Biochemist: The target is a bacterial uridine kinase, the enzyme that phosphorylates uridine, and the binder is an 80-residue miniprotein. It covers a patch built from a helix face, neighbouring strands and a long loop, where nonpolar side chains sit among charged ones. These are the two chains.

Target sequence: MDKITIIGIAGGTGSGKTTVVKKIVQALPPHYVAVVPQDSYYNDTTAMTEDERRAINFDHPDAFDWKLLIRQISDLREGRAVEQPTYSYLLCNRLPETVHVEPKPVIIIEGIMALLNKKLRDMMDLKIFVDADPDERLIRNIQRDTIDRGRTVSMVVDRYLKVLKPMHEQFIEPTKRHADLIIPQGGENVKGIGILCKYIEGLVPVDE
Starting binder: NKELERLKELMQEIFDELLKEYAEDFSEEQIIGFLKDAYDYKKGKKKRFNAEGILQYMASELLAFASLYDEYEKVKKKLQ

Predicted starting complex, target first:
């Protein structure tokens, strides 16, 4: 494989970054894209006590296995297949199963903190931040969490104010300055996403 | 019987979320096929679990469903 294009896509929870990834995948030929969801790389919690697991801040940089993520992106860039971890929120831990991922012409790293780590950023050919207004992100978070039926609006708002908002302001929003492109209005920005997709199509070989 | 019911509820919850979240990406028949592939991998009928593109977002849910189904079959077998 002659050249592999690495794209980083970040944005806050509820920003629509997954929608942007789906649009890029759909715009490229079949089998051209390997996706690397950062959420698959939460730390192994097997050695943790129940109290330690309850205290995990999944919106903090320390929750991610950066060493594994950086190693696997480096391996993919060098043309080596990787065994991508899987993470279950149901079990609060990694699953024993992995996903076999072959190197592809395009590798998309997607996650709330995809642009935070300098070593990972330095491997990227394109850095994108998917932006959405804080009120729209909060509304999407409320709608999603209350559908689980175990949470009241009051509980969701309280966690947002105490955890999600401070972590976003401290660790996620500042990474926007590293982006080559900012996509406002998230997945609803059809024209902006369209321009991005045309640019990405021009980065990859059409015939190979 | 209560454990079988709990396992069914968990599997149904995962299935409903997959249908809802990926309705514009995949048909119900395709999603059922992905679940079958994950179970085949869990049972050793495949050496690797492969996923590309959008399917990679589903991998953890597919494999969790496969684990729940494996447990369901074990419990069901004990009741026979």
């Amino acid at each position: 494989m002659d050249k592999i294009t690495i794209i980083g896509i970040a944005g806050g929870t509820g920003s629509g970054k997954t929608t942007v990834v789906k649009k890029i995948v759909q715009a490229l030929p079949p089998h051209y894209v390997a996706v690397v969801p950062q959420d698959s790389y939460y730390n192994d919690t097997t050695a943790m006590t129940e109290d330690e697991r309850r205290a995990i801040n999944f919106d903090h940089p320390d929750a991610f296995d950066w060493k594994l993520l950086i190693r696997q992106i480096s391996d993919l860039r060098e043309g080596r297949a990787v065994e991508q971890p899987t993470y279950s929120y149901l079990l609060c831990n990694r699953l024993p199963e992995t996903v076999h991922v072959e190197p592809k012409p395009v590798i998309i790293i997607e996650g709330i903190m995809a642009l935070l780590n300098k070593k990972l950023r330095d491997m990227m050919d394109l850095k994108i931040f998917v932006d959405a207004d804080p009120d729209e992100r909060l509304i999407r978070n409320i709608q999603r969490d209350t559908i689980d039926r175990g949470r009241t609006v009051s509980m969701v708002v309280d966690r947002y104010l105490k955890v999600l908002k401070p972590m976003h302001e401290q660790f996620i929003e500042p990474t926007k300055r590293h982006a080559d492109l900012i996509i406002p209005q998230g997945g609803e920005n059809v024209k902006g996403i369209g321009i991005l997709c045309k640019y990405i199509e021009g980065l990859v070989p059409v015939d190979e | 019987n209560k454990e079988l019911e709990r396992l069914k509820e968990l599997m149904q919850e995962i299935f409903d979320e997959l249908l809802k979240e990926y309705a514009e990406d995949f048909s119900e028949e395709q999603i059922i096929g992905f679940l079958k592939d994950a179970y085949d991998y869990k049972k050793g009928k495949k050496k690797r679990f492969n996923a590309e593109g959008i399917l990679q977002y589903m991998a953890s849910e597919l494999l969790a469903f496969a684990s729940l189904y494996d447990e369901y079959e074990k419990v069901k077998k004990k009741l026979q």

What holds them together at the outset?

Structural biologist: Three parts of the binder do the work. On helix 1, Leu10 packs on the target's Leu90 and Asp25 forms a salt bridge with its Lys22. The strand and loop after helix 2 bring Phe49 against target Val99 and Glu52 to target His31 and Lys104. On helix 3, Tyr57 packs among several target residues, while Leu63 lies on target Thr86 and Glu97. All of this, structures and effects alike, comes from computation on modelled interfaces; no experiment stands behind it.

Biochemist: Begin on helix 1 with E21R. What does reversing that charge do?

Structural biologist: E21R is predicted to leave binding about unchanged, so the starting design remains the current lead. Glu21 makes only slight contact with the target's Lys22. Arg21 ends up near target Arg149, another positive charge. Since little was in place to lose, the swap probably costs little.

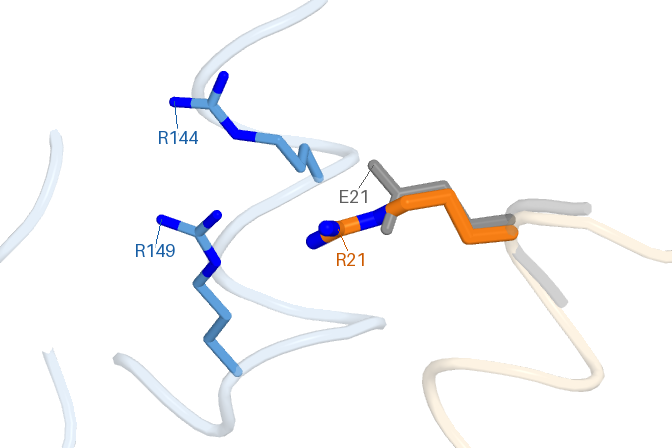
Close-up of E21R near target Arg144 and Arg149, with the old side chain gray, the new one orange and the target's residues blue. Dashes in these pictures mark polar contacts in a single prediction; some don't hold up in repeat predictions, and the text doesn't count them.

Biochemist: Next is helix 3, where I54F puts an aromatic ring in place of a branched aliphatic chain.

Structural biologist: This substitution is predicted to weaken binding, and the lead stands. Ile54 packs on the target's Lys22; Phe54 does too, and adds target Thr18. The contacts therefore don't explain the loss. One possibility is that the larger, flat ring is harder to accommodate here.

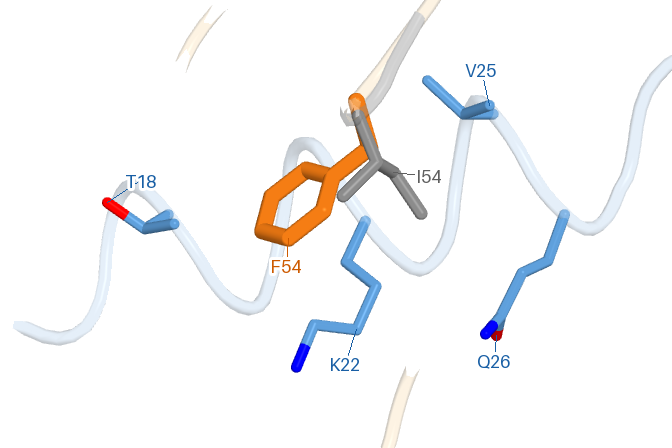
Close-up of I54F with target Thr18, Lys22, Val25 and Gln26.

Biochemist: And L10M, back on helix 1?

Structural biologist: Predicted binding hardly moves with L10M, and Leu10 stays in the lead. Either side chain packs on the target's Leu90. Both are nonpolar and similar in size, which likely makes them interchangeable here.

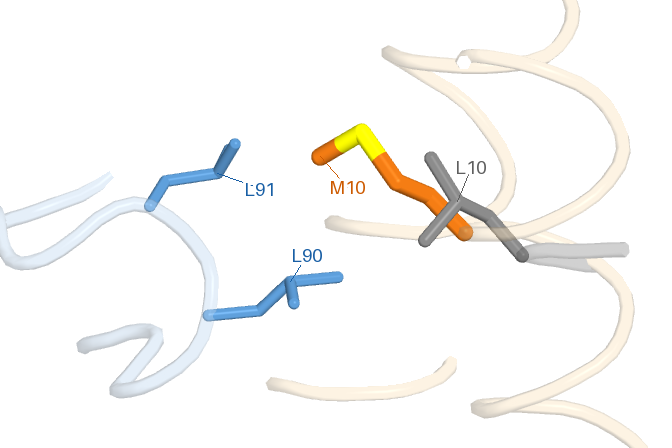
Close-up of L10M beside target Leu90 and Leu91.

Biochemist: The following design changes two neighbours in the loop before helix 3: E52W/G53S.

Structural biologist: Together they are predicted to weaken binding, so neither is kept. Glu52 hydrogen-bonds to the target's His31 and forms a salt bridge with its Lys104. Trp52 keeps the His31 contact but loses the salt bridge. Ser53 gains a backbone-to-backbone hydrogen bond with target Val33, and the binder's Gln56 now packs on target Ala34. A bulky ring may suit this spot poorly, though the pair can't be separated.

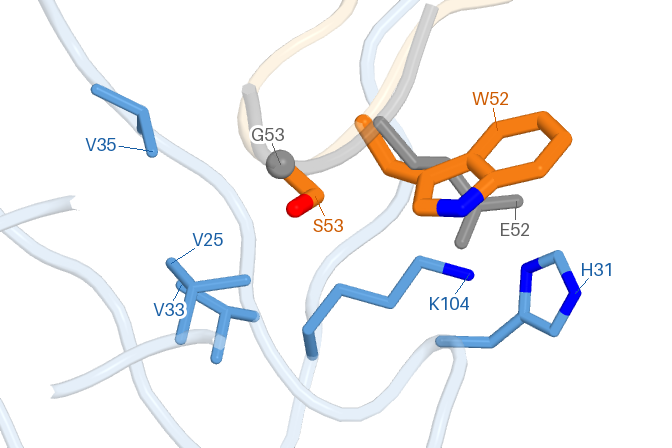
Close-up of E52W/G53S with target Val25, His31, Val33, Val35 and Lys104.

Biochemist: Then A51V/S60Q, one substitution in the strand and one on helix 3.

Structural biologist: That pair, too, is predicted to weaken binding, and the lead is unchanged. Val51, like Ala51, makes only marginal contact with the target. Ser60 uses its side chain to hydrogen-bond to the backbone of target Tyr87; Gln60 keeps that bond, adds another to target Ser40, and packs on Ser40, Thr86 and Tyr87. More contacts, yet a poorer prediction: the contact list doesn't say why, or which substitution is responsible.

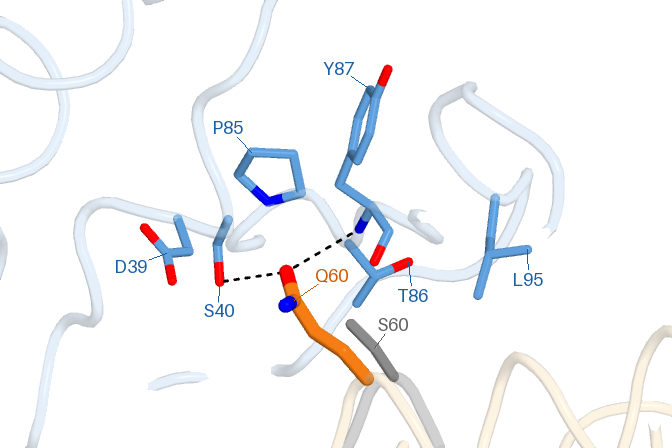
Close-up of S60Q with target Asp39, Ser40, Pro85, Thr86, Tyr87 and Leu95.

Biochemist: Position 54 comes up again with I54L, aliphatic for aliphatic.

Structural biologist: I54L is predicted to make no real difference, so isoleucine remains. Leu54 packs on the target's Lys22 and also Val25. Nearby, the binder's Asn50 now packs on target His100, and Ala51 and Gly53 gain backbone hydrogen bonds with target His100 and Val33. Even so, the prediction doesn't improve. Leucine's similar size and greasiness probably explain why it is tolerated.

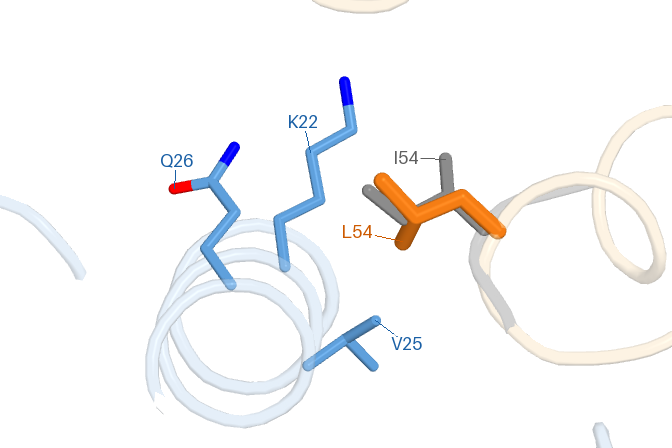
Close-up of I54L with target Lys22, Val25 and Gln26.

Biochemist: What about R48K/E52R, both in loops flanking the strand?

Structural biologist: Binding is predicted to weaken, and the lead carries on without them. Lys48 still packs on the target's His100, as Arg48 does. Arg52, however, loses the hydrogen bond to target His31 and the salt bridge with target Lys104. Placing a positive charge where an acid faced a lysine is a plausible cause, though the two substitutions were made together.

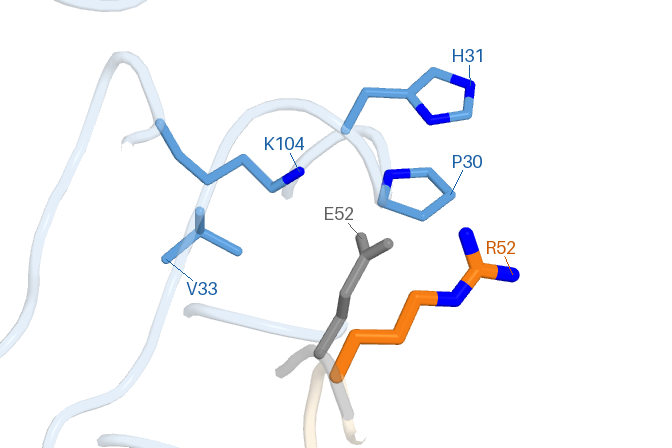
Close-up of E52R with target Pro30, His31, Val33 and Lys104.

Biochemist: Now Y57L, in the middle of helix 3. It removes both a ring and a hydroxyl.

Structural biologist: Y57L is predicted to strengthen binding and becomes the current lead. Tyr57 packs on the target's Thr18, Val21, Val35, Pro37 and Glu110, with a hydrogen bond to Glu110. Leu57 keeps only the packing on Val35 and Glu110. Elsewhere, the backbone of binder Glu21 hydrogen-bonds to target Lys22, while binder Asp25 and Ile54 reach target Gln26. Perhaps the smaller, nonpolar side chain fits more easily; a simple tally of contacts at position 57 would suggest the opposite result.

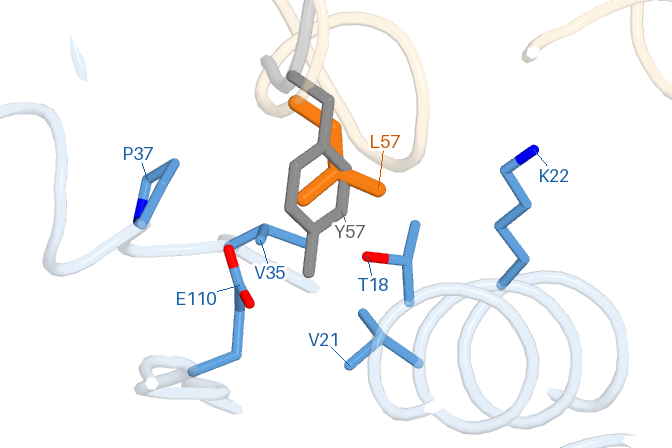
Close-up of Y57L with target Thr18, Val21, Lys22, Val35, Pro37 and Glu110.

Biochemist: With Leu57 in place, the next design is I54Y/L63F, two aromatic rings on helix 3.

Structural biologist: The pair is predicted to weaken binding, so the Y57L design stays in front. Tyr54 keeps Ile54's packing on the target's Lys22, Val25 and Gln26 and adds a hydrogen bond to Gln26. Phe63 packs on target Thr86 and Glu97, just as Leu63 does. Away from these sites, binder Phe49 no longer packs on target Val99. A ring at 54 may again be too large, in line with I54F, but L63F could share the blame.

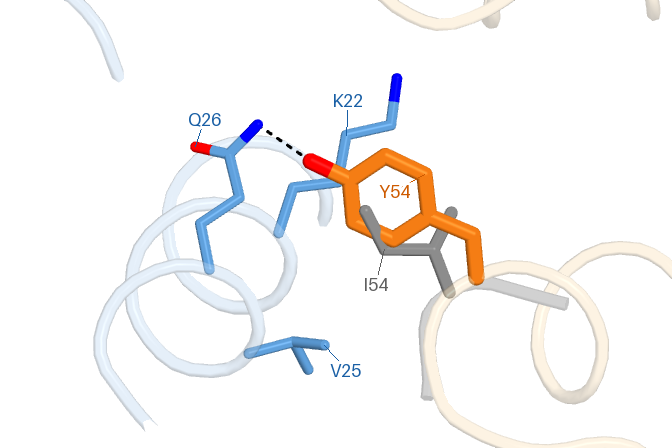
Close-up of I54Y with target Lys22, Val25 and Gln26.

Biochemist: Position 21 returns with E21D, which shortens the acid.

Structural biologist: No meaningful change in binding is predicted, and Glu21 is retained. In both versions the residue's backbone, not its side chain, hydrogen-bonds to the target's Lys22. That likely explains why the side chain's length matters so little.

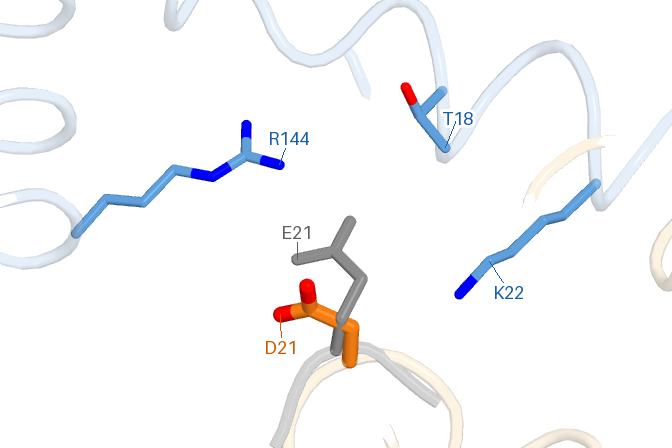
Close-up of E21D with target Thr18, Lys22 and Arg144.

Biochemist: Toward the end of helix 3 there is A64M/S67N, which enlarges two small residues.

Structural biologist: Here binding is predicted to strengthen, and both substitutions join the lead. Ala64 makes only light contact with the target, whereas Met64 packs on its Ser88, Leu90, Leu91 and Leu95. Ser67 also contributes little, and Asn67 gains a hydrogen bond to target Glu97. Binder Ile14 gives up its packing on target Leu90. Filling a leucine-rich area with a longer nonpolar chain is a likely benefit, but no design tests either substitution alone.

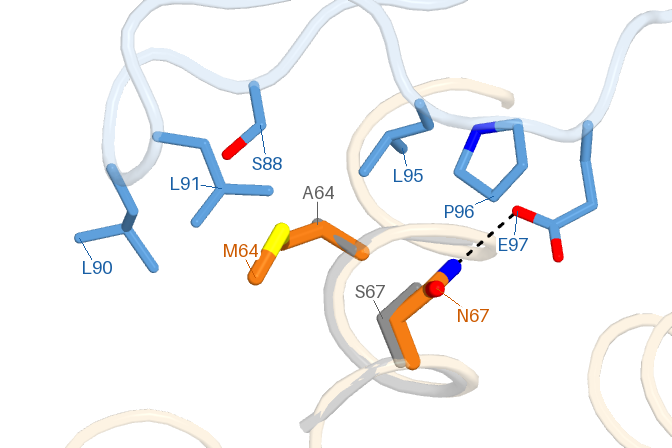
Close-up of A64M/S67N with target Ser88, Leu90, Leu91, Leu95, Pro96 and Glu97.

Biochemist: In the strand, N50E swaps a neutral amide for an acid.

Structural biologist: N50E is predicted to strengthen binding, and it is carried forward. Asn50 only grazes the target's His100; Glu50 packs on it. Binder Ala51 and Gly53 also form backbone hydrogen bonds with target His100 and Val33. Those same gains appeared with I54L without a better prediction, so they may not be the whole story. The negative charge beside a histidine, which can carry positive charge, may help.

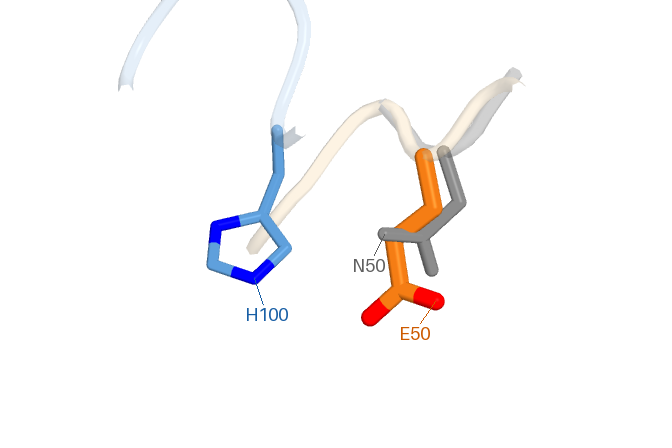
Close-up of N50E beside target His100.

Biochemist: Then E52A/I54T, which trims two side chains at once.

Structural biologist: Predicted binding stays roughly level, so the lead keeps Glu52 and Ile54. Ala52 gives up the hydrogen bond to the target's His31 and the salt bridge with its Lys104, and Thr54 barely meets target Lys22 and Val25. In return, binder Tyr41 hydrogen-bonds to the backbone of target Thr98, and binder Gln56 to target Gln84. Those gains may offset the losses. It is also a caution against assuming that a visible salt bridge is indispensable.

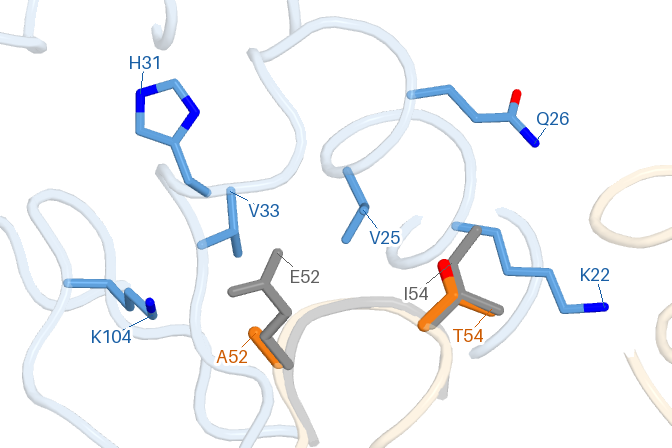
Close-up of E52A/I54T with target Lys22, Val25, Gln26, His31, Val33 and Lys104.

Biochemist: Does Q56S, at the start of helix 3, shift anything?

Structural biologist: Not appreciably: Q56S is predicted to bind about as well as the lead, which keeps its glutamine. Gln56 packs on the target's Ala34, Val35 and Val101, and its side chain hydrogen-bonds to the backbone of Val35. Ser56 retains that bond and the Val35 packing. Keeping a polar group there is probably enough to hold the prediction steady.

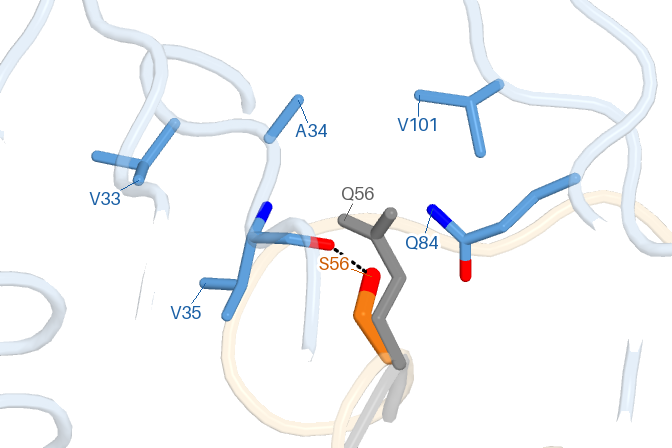
Close-up of Q56S with target Val33, Ala34, Val35, Gln84 and Val101.

Biochemist: The strand and loop are changed together in A51M/E52L, both to larger or greasier side chains.

Structural biologist: This design is predicted to weaken binding and is set aside. Met51 has no lasting contact with the target, and the backbone hydrogen bond Ala51 makes with target His100 is gone. Leu52 packs on target Pro30 instead of engaging His31 and Lys104. Binder Phe49 and Gly53 also lose their contacts with target Val99 and Val33. Disrupted backbone pairing along the strand is a reasonable suspect, whichever substitution causes it.

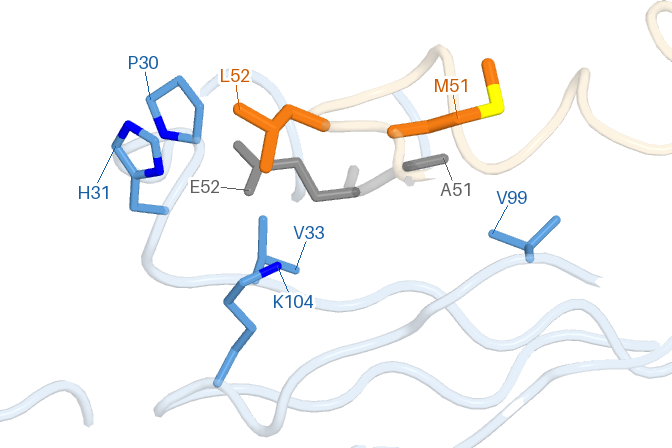
Close-up of A51M/E52L with target Pro30, His31, Val33, Val99 and Lys104.

Biochemist: And F49D/E50N, side by side in the strand?

Structural biologist: Binding is predicted to weaken greatly, and the lead holds. Phe49 packs on the target's Val99 and shares a backbone hydrogen bond with its His100; Asp49 only brushes His100, and Asn50 has no steady contact. Farther away, binder Glu21, Tyr22 and Asp25 lose their contacts with target Lys22. A charged side chain is a poor replacement for a ring against valine, which probably accounts for part of the drop.

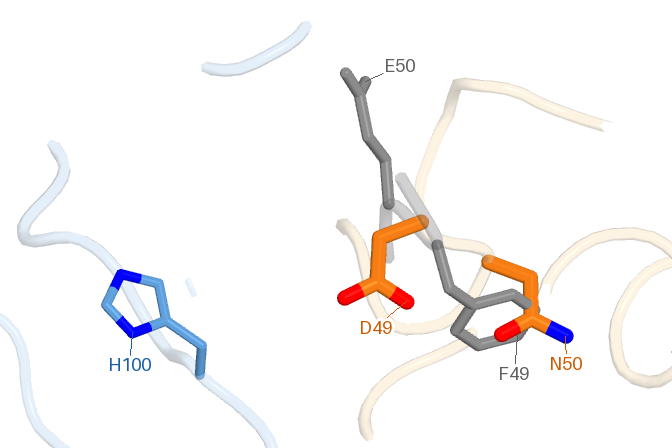
F49D/E50N near target His100, with the old binder laid onto the new pose.

Biochemist: So which design finishes as the best?

Structural biologist: The one carrying Y57L, A64M/S67N and N50E. Its binding is predicted to be far stronger than the starting design's, and its modelled interface is a confident one.

Final binder: NKELERLKELMQEIFDELLKEYAEDFSEEQIIGFLKDAYDYKKGKKKRFEAEGILQLMASELLMFANLYDEYEKVKKKLQ

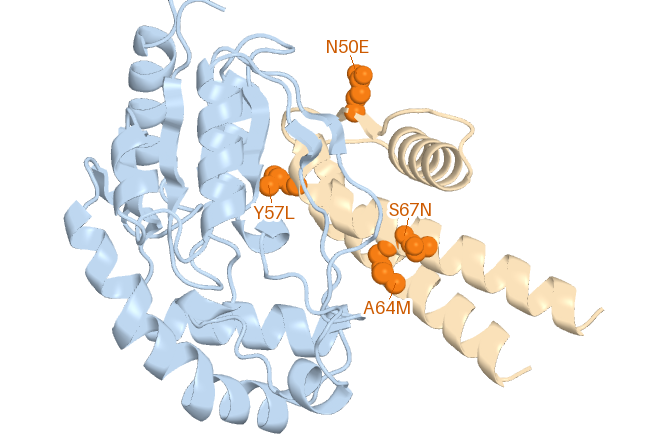
The whole final complex, with the target pale blue, the binder pale orange and the side chains that differ from the start as orange spheres.

Biochemist: What, then, does this target want from a binder?

Structural biologist: The predictions favor nonpolar side chains on helix 3: leucine at 57 rather than tyrosine, and an aliphatic residue at 54, where phenylalanine does worse and tyrosine does worse as part of a pair. Methionine at 64, facing the target's leucines, and asparagine at 67, near its Glu97, are favored together. In the strand, they favor glutamate at 50 beside target His100. Phe49 against target Val99 looks worth keeping, though its loss was tested only alongside that of Glu50.

Biochemist: And what should be avoided, or left open?

Structural biologist: Larger side chains at 51 and tryptophan, arginine or leucine at 52 appear only in weaker pairs, so caution is sensible there. Glu52 matches target Lys104 in charge, yet alanine is tolerated alongside I54T, so its value remains uncertain. Positions 10, 21 and 56 accept the swaps tried. The broader lesson is that extra contacts don't guarantee a better prediction: I54F and S60Q both gain them in weaker designs, while Y57L loses several in a stronger one.